Interviewer: A phenylalanine on a helix, with a lysine right beside it, is the first thing I notice on this target, the Cys-tRNA(Pro)/Cys-tRNA(Cys) deacylase from Weeksella. Here are the two starting sequences.
Target: MAQKTNAIRLLDVHKISYKLREYPTNIPDISAKGVADYLSVPLDTIYKTLVLEDDKKEHLVVVIAGNAQVDFKKIAKFIGRKKVELLPQKHLFGLTGYVHGGCSPIGMKKKLPTFIDQSAKKLDTITVSGGKIGLQLLINPTDLANFLDAPFTAIAI
Starting binder, a minibinder: MTKKEAKEILKDKSKSDEEKIKALPKYFIKENKGVPAEEIVDRMAASLIMSYYGGTGFFGKNRKKLVAEVEKQLKQ

Computed backbone of the complex, before any changes:
């Protein structure tokens, strides 16, 4: 392991238990589905980290299962905004310090309000990005929620 | 408006976490009749997250205490 990502560094500093898993970055498909297929793990245990932008140009993070899609209308209503949409990919690095395919909910450059889909509560361990392409974190979802100050909420369809 | 009052309590730097833990649940219990206490706490955090997020850590740090306080107030 060359250099720790900011996500890993923060978990170590705060003594939060996790395991690491790597996958080769030269596989044909590095989406959540492609990685799940390569590793032979259930797609619904790999959680995507997505940054959203609301109608006030404020940002939030959602963490949802790899086989789920964001319910934009439900989130907008829930947080009291007129509209939310995916952050344009070109703005991701500047806001979070992470690249697409390597975006962890942990250790973003700017601390953002974060929601974890309630489906995660059913699992002892979920997988999220470790903060670079090819690196995964396996972590208890309640430990993650507490560290991120994130509620479990129904945010996926 | 109860949500506005809850936001002001959460933002009040003169209140301790213990004071906030005791004060916040009453604004959420009535609207969440029949909902388990753990879920009420998550709904409370989700309702307030856009107004408090700036490094407080309050909900993650106090999740268990908030659940216990909600359970206590549901019995009252």
What surrounds that phenylalanine?

Designer: It is F78, next to K77. Target residues I75, I79 and F115 make the area greasy, and a loop from D149 to I155 adds polar groups and exposed backbone. In the starting model, binder residue A46 reaches F78, while D42 and E38 pair with the target's K121. The structures and the outcomes here are all computed; nothing has been tested at the bench.

Interviewer: Take the design with E to D at position 38 and T to S at position 56. What happens?

Designer: E38 forms a salt bridge with K121, and T56 only grazes D149. The pair is predicted to be beneficial, so this design becomes the template. D38 keeps the salt bridge, S56 still just grazes D149, and Y52 loses its hydrogen bond to D149. Those contacts don't explain the gain.

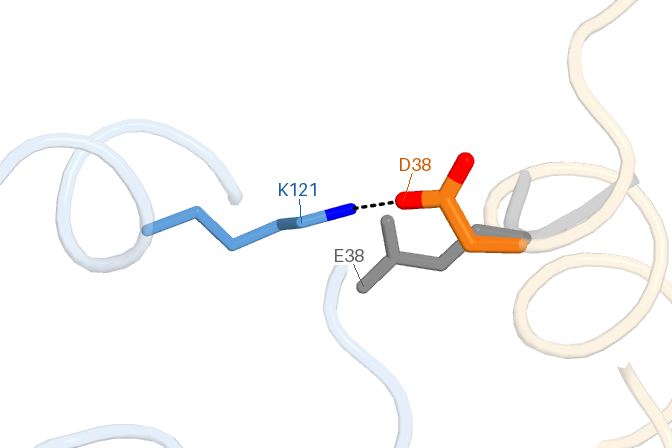
E38D beside target residue K121, with the old side chain in gray, the new one in orange and the target in blue. Throughout, dashed lines are the polar contacts of just the one model drawn; the text counts only contacts that most of the models share.

Interviewer: Now V to A at position 35, A to M at position 46 and G to I at position 60.

Designer: V35 has no steady contact, A46 touches F78, F115 and P151, and G60 makes a backbone hydrogen bond to D149. This design scores above the template and replaces it. The binder shifts: M46 now reaches I75, F78, I79, F115, T153 and I155, and I60 lies against D149, A150 and P151. D42 trades K121 for T153 and a hydrogen bond to the backbone of A154, while D38 loses K121 too. A longer, greasy side chain at 46 probably suits this patch, though the three mutations aren't separated.

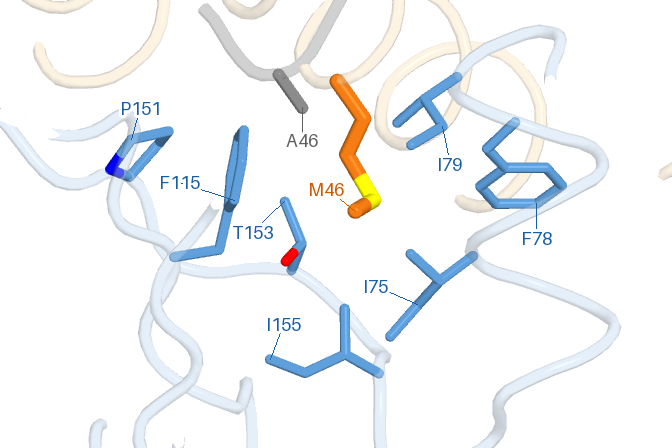
A46M with target residues I75, F78, I79, F115, P151, T153 and I155.

Interviewer: What about R to K at position 43, F to Y at position 59 and R to Q at position 63?

Designer: R43 lies along K77 and F78 despite sharing K77's positive charge. F59 has slight contact with P151, and R63 with Q118 and F152. Together the mutations are predicted to be deleterious, and the template stays. K43 keeps F78 but not K77, Y59 changes little, and Q63 gains a hydrogen bond to the backbone of F152. The contacts don't show which mutation costs most.

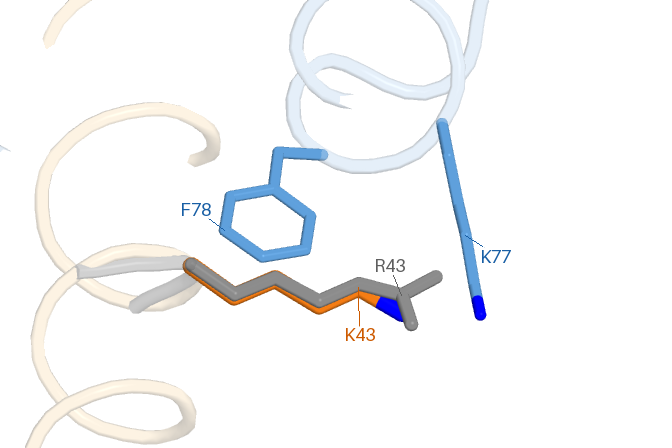
R43K with target residues K77 and F78.

Interviewer: Then E to Q at position 39, M to V at position 46 and I to F at position 60.

Designer: E39 rests on F78, M46 fills the greasy patch, and I60 sits against D149, A150 and P151. This design scores far below the template, which is kept. The model can't place the binder reliably, so there are no new contacts to read. Valine is shorter than methionine and may fill the patch less well, but the other two mutations could also be at fault.

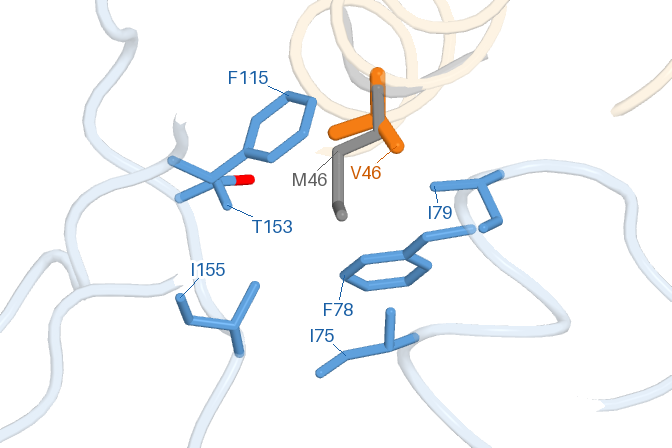
M46V with target residues I75, F78, I79, F115, T153 and I155.

Interviewer: R to N at position 43, S to L at position 47 and R to K at position 63?

Designer: R43 touches K77 and F78, S47 lightly meets F78 and I79, and R63 has only marginal contacts. The predicted effect is neutral, so the template doesn't change. N43 gives up K77, while L47 gains I79 and K63 hydrogen-bonds to Q118 and the backbone of F152. D42 also picks up F78. Gains and losses may simply offset each other.

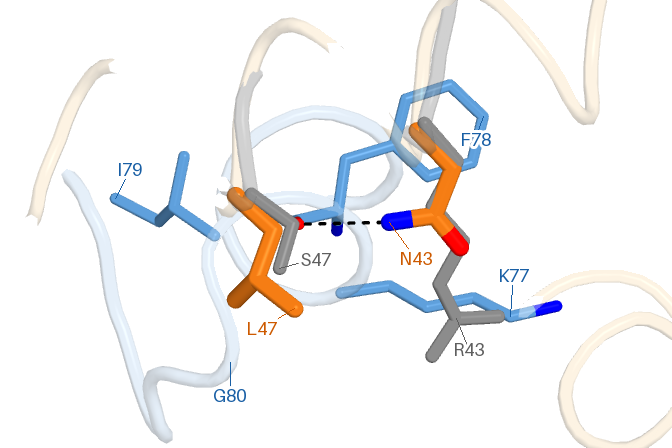
R43N and S47L with target residues K77, F78, I79 and G80.

Interviewer: And K to V at position 3, S to D at position 47 and F to I at position 59?

Designer: All three old residues have only light contacts: K3 with I79, S47 with F78 and I79, F59 with P151. Even so, this is expected to be a much weaker binder, and the template holds. No dependable pose comes back. A negative charge at 47, facing greasy F78 and I79, is a plausible cause, but not an isolated one.

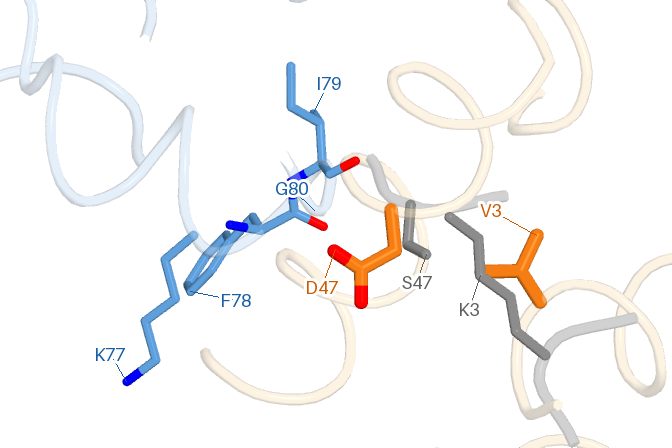
S47D and K3V, laid onto the earlier design's pose, with target residues K77, F78, I79 and G80.

Interviewer: Next, D to L at position 42 with F to G at position 59.

Designer: D42 touches T153 and hydrogen-bonds to the backbone of A154; F59 grazes P151. The pair is predicted to diminish binding severely, so the template remains. The binder's position becomes uncertain. Leucine's side chain can't form that hydrogen bond, which may matter, though glycine also removes the ring at 59.

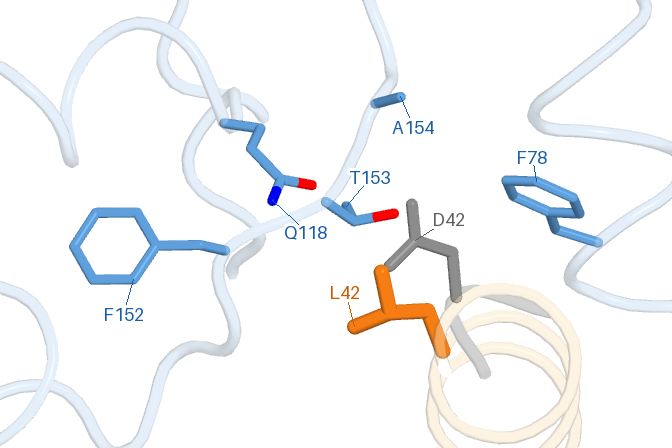
D42L with target residues F78, Q118, F152, T153 and A154.

Interviewer: Consider Y to P at position 53, I to T at position 60 and R to A at position 63.

Designer: Y53 touches K111 and P113, I60 covers D149, A150 and P151, and R63 has little contact. This design is predicted to boost binding and becomes the new template. T60 meets N146 and D149 and hydrogen-bonds to the backbone of A150. P53 only brushes P113, and A63 touches nothing steadily. Elsewhere, D42 gains F78, I49 gains P113 and F59 settles on P151. Threonine's small polar side chain probably suits this loop, but the credit can't be divided.

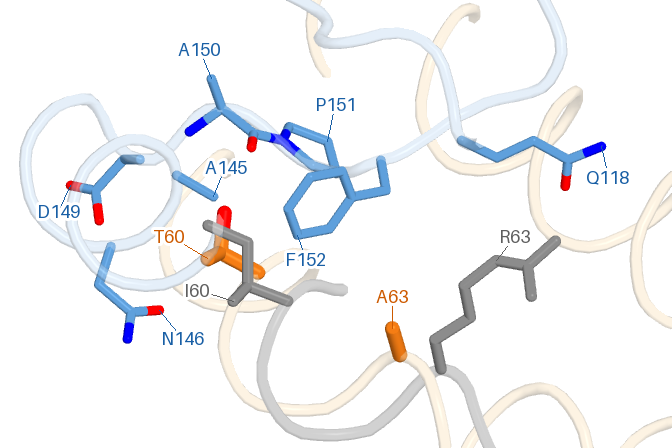
I60T and R63A with target residues Q118, A145, N146, D149, A150, P151 and F152.

Interviewer: What do A to K at position 45 and I to K at position 49 do?

Designer: A45 lightly meets F115, and I49 nestles among P113, F115 and P151. The design scores far below the template, which stays, despite several new contacts. K49 forms a salt bridge with D149, and K45 reaches P151, T153 and the backbone of F152. In exchange, K49 loses P113 and S56 loses its hydrogen bond to the backbone of D149. Placing charge in greasy surroundings probably costs more than the new contacts return.

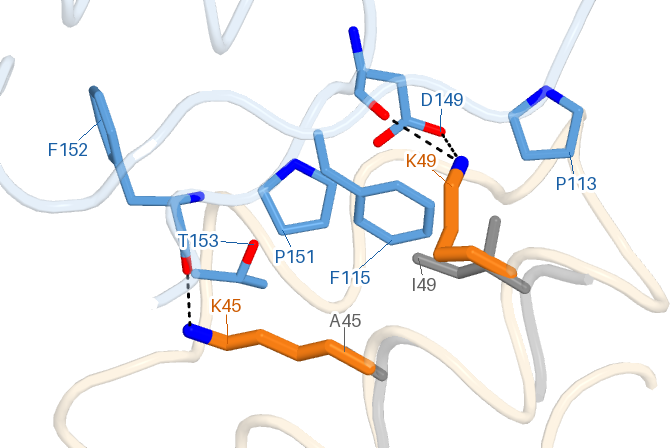
I49K and A45K with target residues P113, F115, D149, P151, F152 and T153.

Interviewer: D to L at position 42, I to W at position 49 and M to I at position 50?

Designer: D42 holds F78, T153 and the backbone of A154. I49 sits among P113, F115 and P151, and M50 covers L60, I79 and P113. Predicted binding drops sharply, and the template is unchanged. The model settles on no clear pose. Tryptophan may be too large at 49, but any of the three could be responsible.

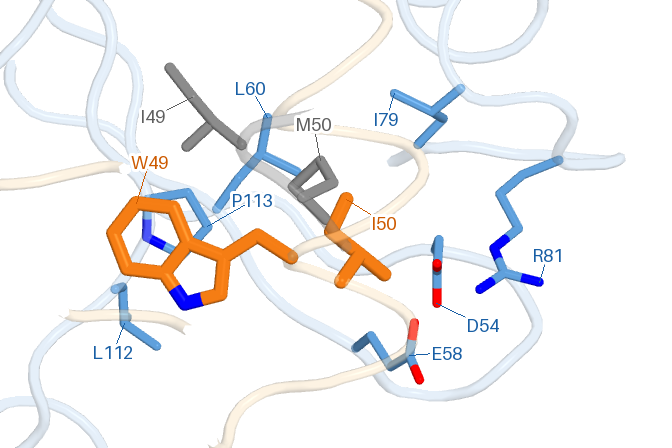
M50I and I49W with target residues D54, E58, L60, I79, R81, L112 and P113.

Interviewer: How about E to D at position 39, R to L at position 43 and P to E at position 53?

Designer: E39 rests on F78. R43 touches K77 and F78 and hydrogen-bonds to the backbone of K77, while P53 brushes P113. The set is predicted to be strongly deleterious, so the template carries on. D39 and D42 both gain salt bridges with K74, and E53 reaches K111. But L43 keeps only F78, and contacts from I49 to P113, F59 to P151 and T60 to N146 disappear. Leucine can't replace arginine's hydrogen bond, which may be part of the loss.

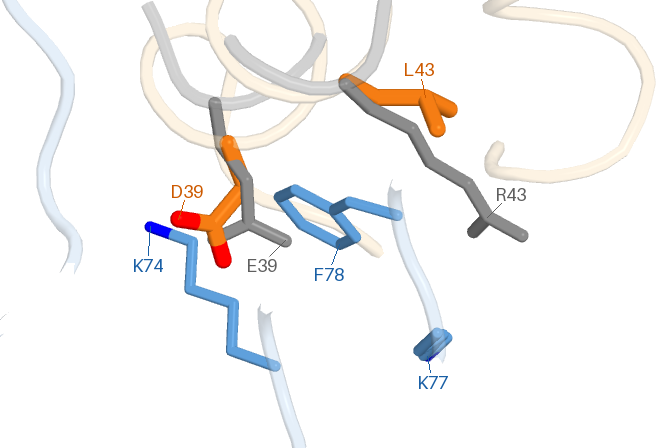
R43L and E39D with target residues K74, K77 and F78.

Interviewer: D to M at position 42 and T to A at position 60?

Designer: Both old side chains hydrogen-bond to target backbone, D42 at A154 and T60 at A150. This is expected to be a far weaker binder, and the template stands. M42 touches T153 and A154 but leaves F78; A60 keeps only D149, and F59 loses P151. Neither new side chain can form the lost hydrogen bond, a likely reason for the drop.

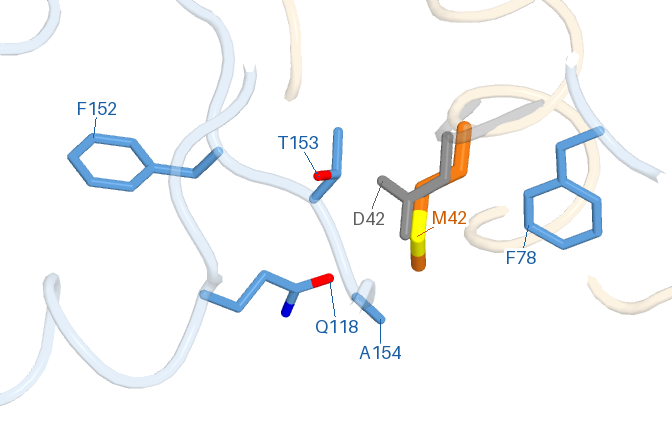
D42M with target residues F78, Q118, F152, T153 and A154.

Interviewer: G to A at position 57 and F to D at position 59?

Designer: G57 grazes D149, and F59 lies on P151. The design falls far below the template in the predictions and isn't carried forward. D59 now sits near D149, A57 has no steady contact, and hydrogen bonds from S56 and T60 to the loop backbone vanish. S47 does gain one to the backbone of F78. A second negative charge beside D149 is probably unfavorable.

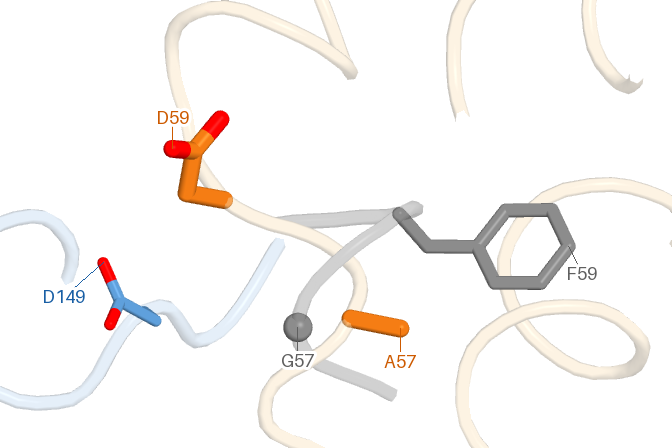
F59D and G57A near target residue D149, with the old binder laid onto the new pose.

Interviewer: R to V at position 43, M to W at position 46 and T to Q at position 60?

Designer: R43 holds K77 and F78, M46 covers I75, F78, I79, F115 and I155, and T60 bonds to the backbone of A150. Together the mutations are predicted to be highly deleterious, leaving the template in place. Its pose can't be trusted. Tryptophan may be too bulky where methionine fits, though nothing isolates it.

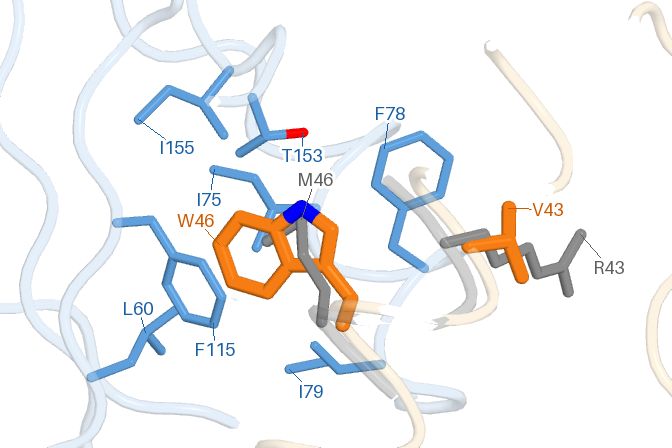
M46W and R43V with target residues L60, I75, F78, I79, F115, T153 and I155.

Interviewer: R to N at position 43, M to A at position 46 and M to L at position 50?

Designer: R43 holds K77 and F78, while the two methionines cover the greasy surface from I75 to F115, including L60 and P113. Modelled binding falls steeply, and the template survives. Again the model finds no convincing placement. Alanine is probably too small to cover what M46 covers, but the shares of the three mutations stay unknown.

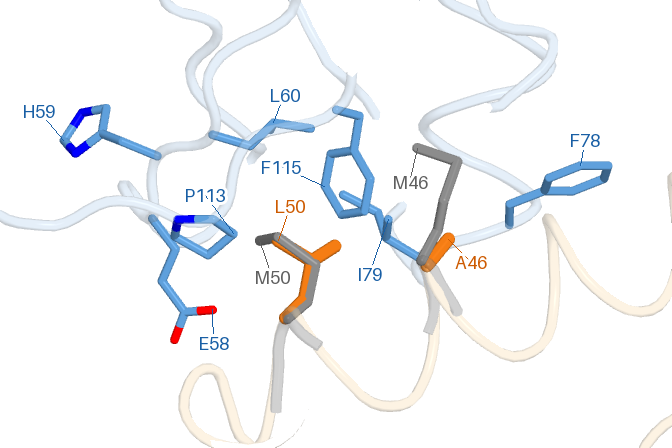
M50L and M46A, laid onto the earlier design's pose, with target residues E58, H59, L60, F78, I79, P113 and F115.

Interviewer: And M to Q at both position 46 and position 50?

Designer: These are the same two methionines, on the same greasy surface. The double mutation scores far below the template, with no reliable pose. Glutamine is similar in length but polar, so it probably pays a price for sitting against I75, I79 and F115.

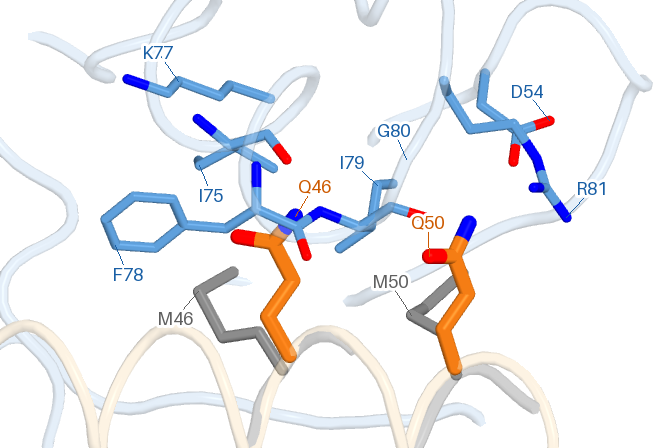
M46Q and M50Q, laid onto the earlier design's pose, with target residues D54, I75, K77, F78, I79, G80 and R81.

Interviewer: Which design ends up on top?

Designer: The one that brought in P53, T60 and A63, on top of D38, S56, A35 and M46. It is predicted to be a far stronger binder than the starting design.
Best design: MTKKEAKEILKDKSKSDEEKIKALPKYFIKENKGAPADEIVDRMAMSLIMSYPGGSGFFTKNAKKLVAEVEKQLKQ

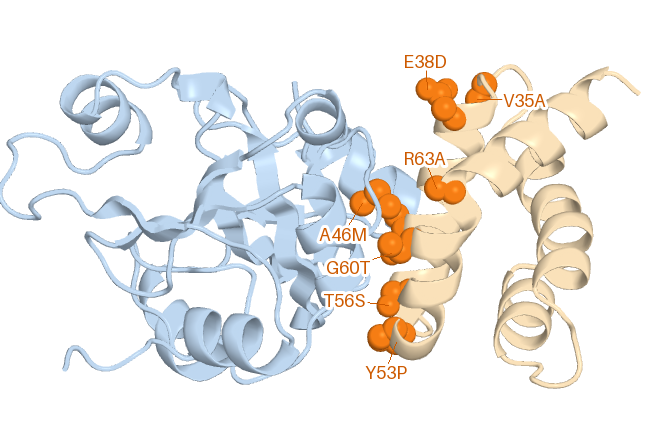
The whole final complex, with the target in pale blue, the binder in pale orange and the side chains that differ from the start as orange spheres.

Interviewer: So what does this target want from a binder?

Designer: The predictions favor a greasy center with polar edges. Every design changes at least two positions, so each lesson is a tendency, not a proof. At 46, methionine is favored; valine, tryptophan, alanine and glutamine all appear in designs that fall far behind. M50 and I49 look similar, since no design replacing either one holds up.

At the edges, D42 and T60 offer side chains that hydrogen-bond to the loop's backbone, and every replacement tried from the best design scores far lower. S56 adds another such bond. F59 is best left aromatic and uncharged, although even tyrosine came with a drop. R43 is less certain: asparagine was neutral in one set and part of a steep loss in another. Position 63 seems undemanding, as alanine there makes no steady contact in the best design.

What to avoid is charge against the greasy patch, extra negative charge beside D149, and trading a well-fitted side chain for a new salt bridge. More contacts don't guarantee stronger predicted binding.